Side-chain substitutions in a minibinder against an Escherichia helix-turn-helix domain-containing protein

Target sequence: LNLLSIHSESLIKKKLLLENTSFSKLLLDTRMAFAIKLLKQNRPLKQVSKSCGFSSISYFVCLFRQYYNCTPCEYVKHQLSSGK

Starting sequence of the 73-residue minibinder: MSEEELEELILRLIRRLIRIVKIAIKRGPAGKREDYEEGLEEARDELRSMPDSEEVRELIREIEELLEELANQ

The site on the target was largely helical. It included a hydrophobic surface formed by Ile12, Leu16, Leu17, Phe23, Leu26 and Leu27, and a neighbouring patch around Phe34, Leu38 and Cys52, with charged residues such as Glu9, Arg31 and Lys37 alongside. The binder approached it mainly through its first two helices. All structures, and every gain or loss of binding described here, were computed rather than measured. Each candidate was built from the current lead, initially the starting design, and compared with it.

1. From what the model said, L9Y likely diminished binding greatly. Leu9, in the binder's first helix, had packed against target Leu4, whereas the tyrosine candidate could not be placed reliably on the target. A longer, rigid ring ending in a hydroxyl may have fitted poorly where a compact aliphatic group had sat.

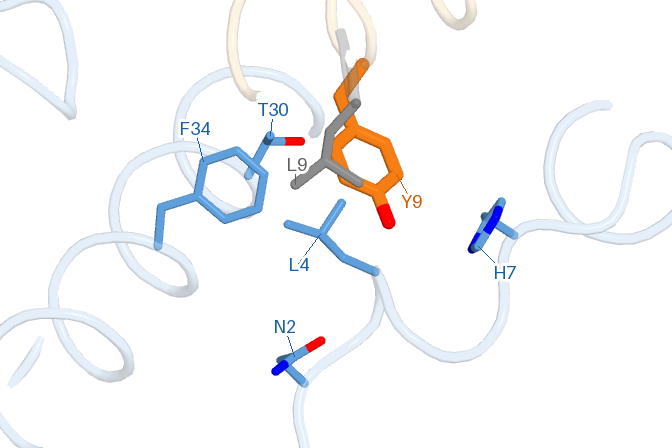
L9Y near target Leu4, His7, Thr30 and Phe34, with the old side chain in gray, the new one in orange and target residues in blue. In every panel, a dashed line is a polar contact in that particular model; only those that persist from model to model count as bonds in the text.

2. The shortening substitution E46D was predicted to weaken binding severely. From the second helix, binder Glu46 had rested on target Leu27 and formed a salt bridge with Arg31. Aspartate kept the charge but gave no dependable model of the complex, suggesting that glutamate's extra methylene was needed to reach the arginine while covering the leucine.

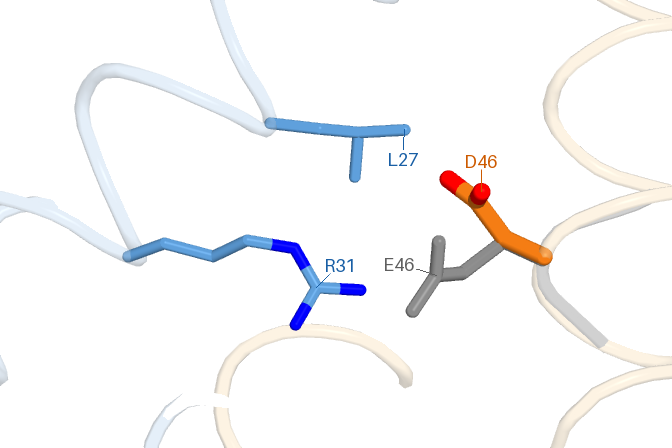
E46D, overlaid on the earlier design's pose, with target Leu27 and Arg31.

3. The L17K candidate's predicted affinity sank far below that of the current lead. Binder Leu17, in the first helix, had lain against target Phe23; with lysine, the binding arrangement became uncertain. Bringing a charged amine onto this aromatic surface probably cost hydration without supplying comparable packing.

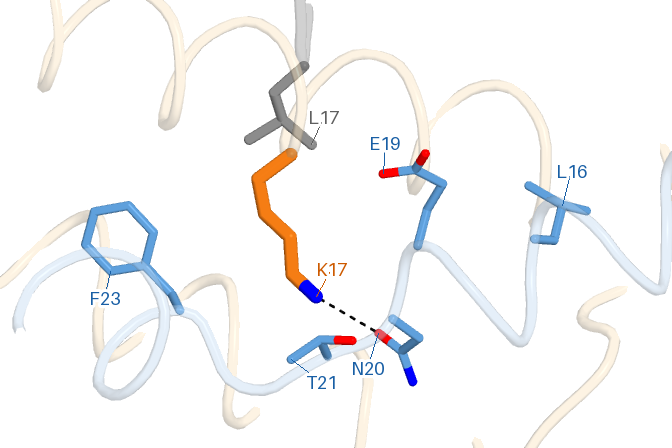
L17K with target Leu16, Glu19, Asn20, Thr21 and Phe23.

4. When the binder carried E42L, its complex was expected to form far less readily. Glu42, in the second helix, had packed on target Phe23 and Ser24 and hydrogen-bonded to the backbone of both, as well as to the serine side chain. A leucine side chain cannot accept hydrogen bonds, which plausibly explained why no convincing pose emerged.

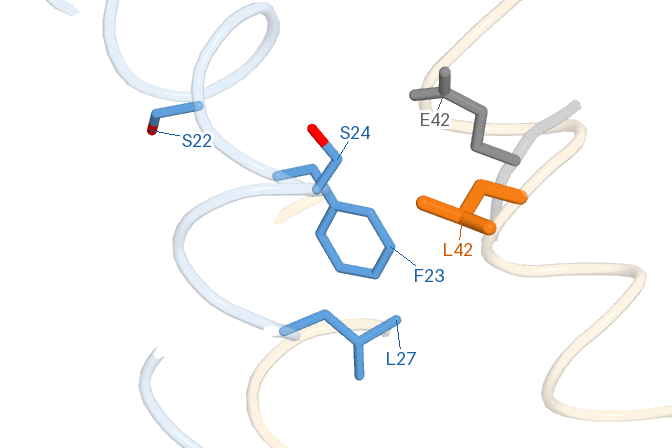
E42L with target Ser22, Phe23, Ser24 and Leu27.

5. With the current lead as the baseline, E5Q lowered predicted affinity. Binder Glu5, early in the first helix, had packed on target Phe34 and paired with Lys37. The glutamine candidate's placement was unresolved, but because the two side chains are nearly the same size, loss of the salt bridge was the likeliest cause.

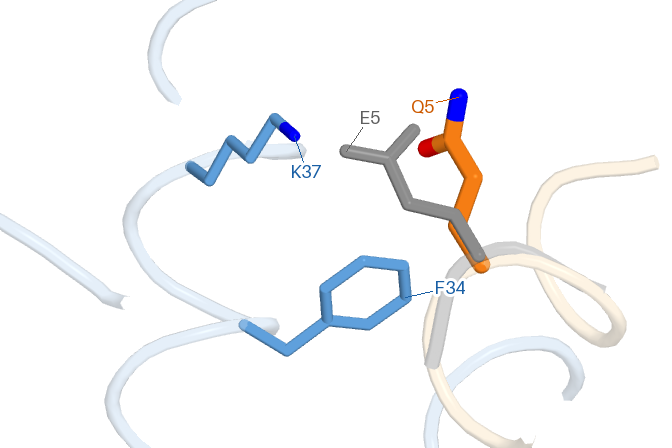
E5Q with target Phe34 and Lys37.

6. According to the model, L6A likely reduced binding sharply. Leu6 of the binder's first helix had nestled among target Arg31, Phe34 and Cys52. The alanine candidate lacked a trustworthy pose, and its methyl group was presumably too small to fill that space.

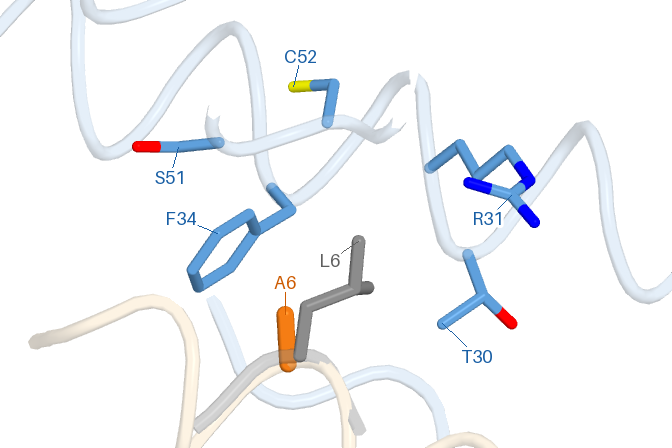
L6A, overlaid on the earlier design's pose, with target Thr30, Arg31, Phe34, Ser51 and Cys52.

7. The helix substitution L6P was computed to weaken binding greatly. No reliable arrangement replaced the leucine's contacts with target Arg31, Phe34 and Cys52. Like alanine, proline probably lacked the necessary reach, and without a backbone amide hydrogen it may also have disturbed the helix.

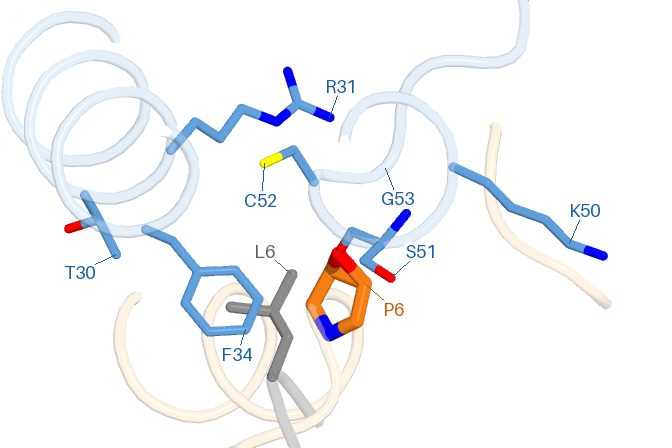
L6P with target Thr30, Arg31, Phe34, Ser51 and Cys52.

8. The S2P candidate's predicted affinity rose far above that of the current lead. Binder Ser2, at the start of the first helix, had only grazed target Phe34, whereas proline packed against it. Proline is well tolerated at a helix's amino terminus, where its missing amide hydrogen costs little, so it may have steadied the helix while offering a nonpolar face to the aromatic ring. S2P was carried forward.

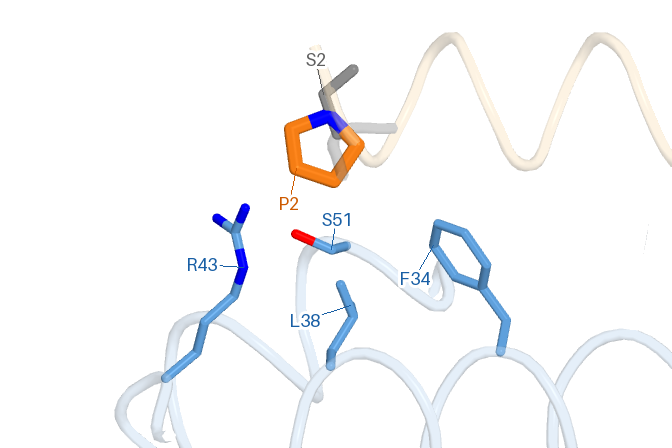
S2P with target Phe34, Leu38, Arg43 and Ser51.

9. If the binder underwent L6R, the complex was predicted to form much less readily than with the current lead, which now contained Pro2. The leucine had packed on target Arg31, Phe34 and Cys52, but the arginine candidate could not be positioned with confidence. Arginine had ample length, yet probably placed a bulky positive group in a largely nonpolar space beside target Arg31.

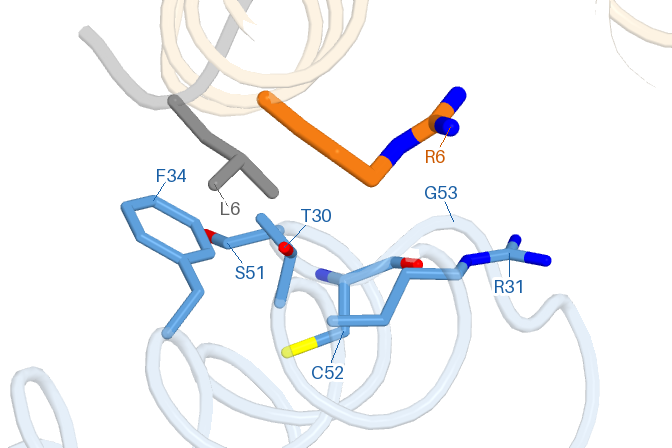
L6R with target Thr30, Arg31, Phe34, Ser51 and Cys52.

10. Relative to the current lead, L6D lowered computed affinity steeply. Although aspartate might in principle have paired with target Arg31, no credible pose took the place of the leucine's packing. Together, the substitutions at binder position 6 suggested a need for hydrophobic bulk that neither a small side chain nor a charge of either sign supplied.

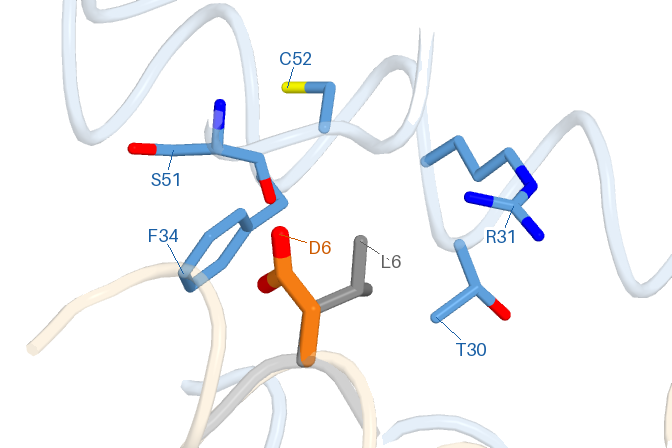
L6D, overlaid on the earlier design's pose, with target Thr30, Arg31, Phe34, Ser51 and Cys52.

11. The model indicated that L13A likely diminished binding greatly. Binder Leu13, midway along the first helix, had contacted target His7, Ile12, Phe23, Leu26 and Leu27; alanine retained only Phe23 and Leu26. The binder also shifted, and its Arg16 lost both its hydrogen bond to the target His7 backbone and its packing on Glu9 and Ile12. Leu13 therefore appeared to be an anchor that held neighbouring contacts in register.

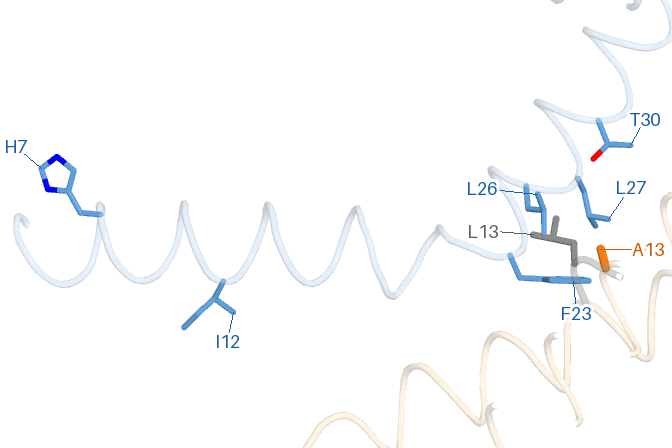
L13A with target His7, Ile12, Phe23, Leu26, Leu27 and Thr30.

12. The polar substitution A43S was predicted to weaken binding. Ala43, in the binder's second helix, had packed on target Phe23, and serine did the same, so the contacts did not explain the decline. A hydroxyl may have been costly to bury there, or serine's lower helix propensity may have mattered.

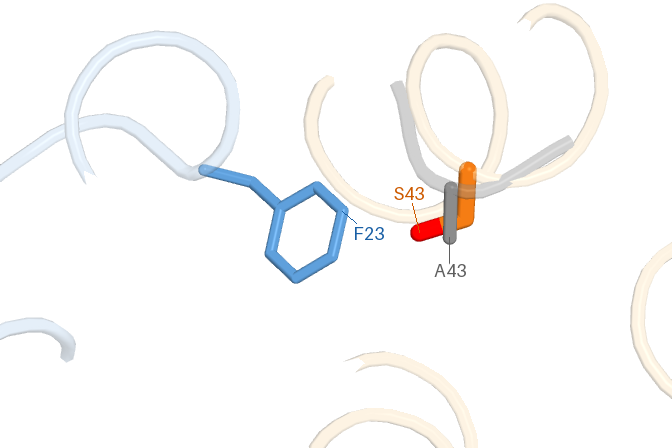
A43S with target Phe23.

13. Tried again, now alongside Pro2, E46D gave a predicted affinity far below that of the current lead. The glutamate had still been touching target Leu27 and pairing with Arg31, and aspartate again left the pose in doubt. The gain at the start of the first helix apparently could not offset the shorter reach.

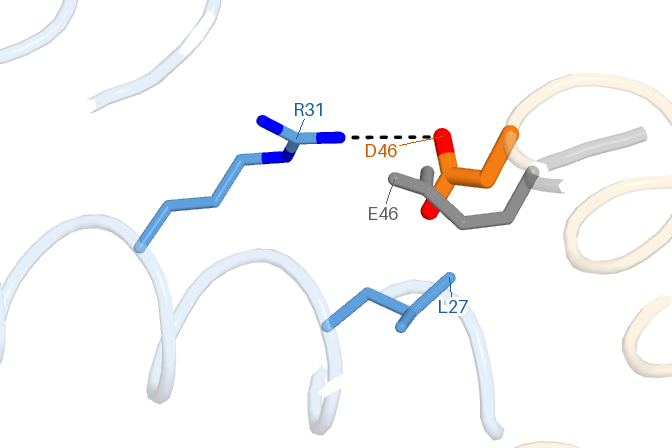
E46D with target Leu27 and Arg31.

14. With I14W in the binder, the complex was expected to form less readily. Ile14, in the first helix, had packed on target Phe23; tryptophan kept that contact and reached Leu27, while binder Leu17 gained contacts with target Ile12, Leu16 and Leu26. However, binder Leu6 lost target Arg31, binder Leu13 lost target Phe23, and binder Lys32 lost target Leu17. The large indole seemed to have redistributed the packing at the expense of more valuable contacts.

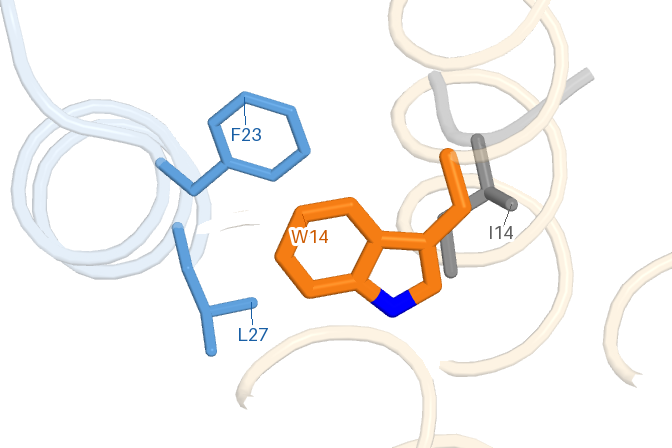
I14W with target Phe23 and Leu27.

15. Against the current lead, P2L reduced predicted affinity. Binder Pro2 had packed on target Phe34, whereas leucine lay against Cys52, and binder Leu6 picked up a contact with target Thr30. These new contacts apparently did not compensate for giving up the proline's rigidity and its fit against the aromatic ring.

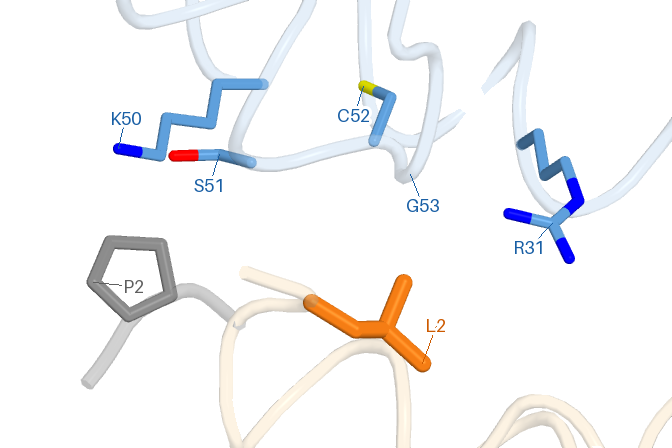
P2L, with the old binder overlaid on the new pose, beside target Arg31, Lys50, Ser51 and Cys52.

16. From the model's estimate, P2T likely diminished binding markedly. The proline had rested on target Phe34, but the threonine candidate had no well-defined placement. Both hydroxyl-bearing residues tried at binder position 2, serine and threonine, thus fell far short of proline, consistent with a preference for a rigid, nonpolar group.

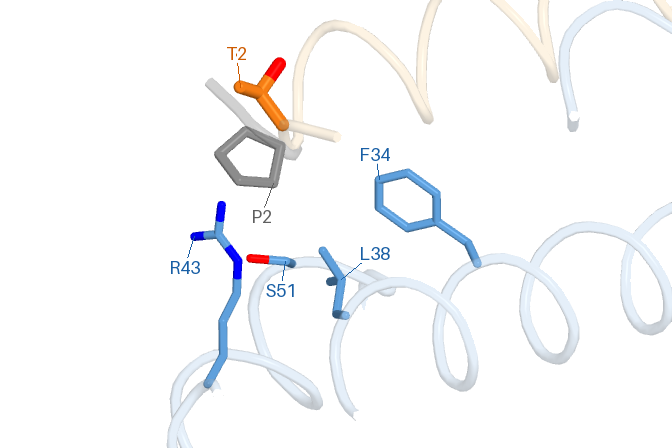
P2T, overlaid on the earlier design's pose, with target Phe34, Leu38, Arg43 and Ser51.

17. The hydrophobic substitution D35V was predicted to strengthen binding. Asp35, in the binder's second helix, had touched target Leu17; valine preserved that contact and extended it to target Leu16. Replacing a carboxylate with a branched hydrocarbon probably suited these leucines better and avoided partly burying a charge. D35V was carried forward.

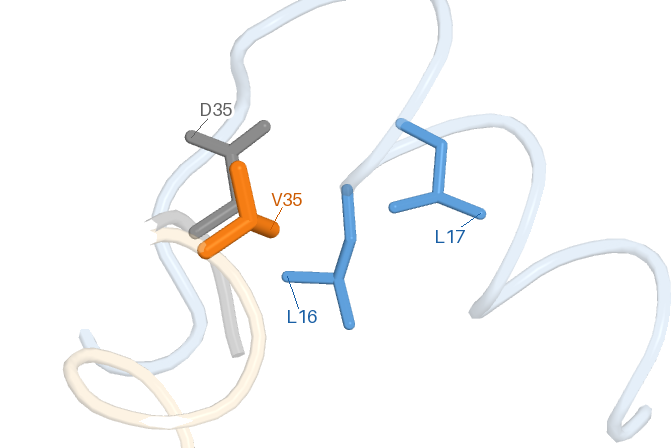
D35V with target Leu16 and Leu17.

The best design overall was S2P+D35V. Its predicted binding far exceeded that of the starting design, and its interface was modelled with confidence, with binder Pro2 touching target Leu38 as well as Phe34.

Final sequence: MPEEELEELILRLIRRLIRIVKIAIKRGPAGKREVYEEGLEEARDELRSMPDSEEVRELIREIEELLEELANQ

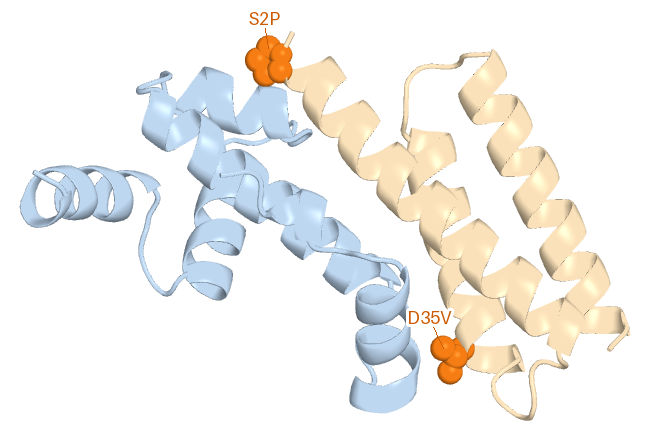
The final complex, with the target in pale blue, the binder in pale orange and the side chains that differ from the start as orange spheres.

Taken together, the predictions favored a binder that covered the target's hydrophobic surfaces with closely fitting nonpolar side chains. Around target Phe34, they favored proline at binder position 2 and leucine at position 6, with another leucine at position 9 against target Leu4. Around target Phe23, they favored leucine at binder positions 13 and 17, isoleucine at 14 and alanine at 43, while valine at 35 suited target Leu16 and Leu17.

The favored polar contacts came from glutamates at binder position 5, paired with target Lys37, at 42, hydrogen-bonded to target Phe23 and Ser24, and at 46, reaching target Arg31. Binder Arg16, Arg19 and Ile20 also contacted the target around Glu9, but were never substituted, so their importance remained untested. The predictions argued against shrinking the leucines at 6 and 13, placing proline at 6, introducing charge at 6 or 17, adding a hydroxyl at 2 or 43, fitting large aromatic rings at 9 or 14, and neutralizing the glutamates at 5 and 42 or shortening the one at 46.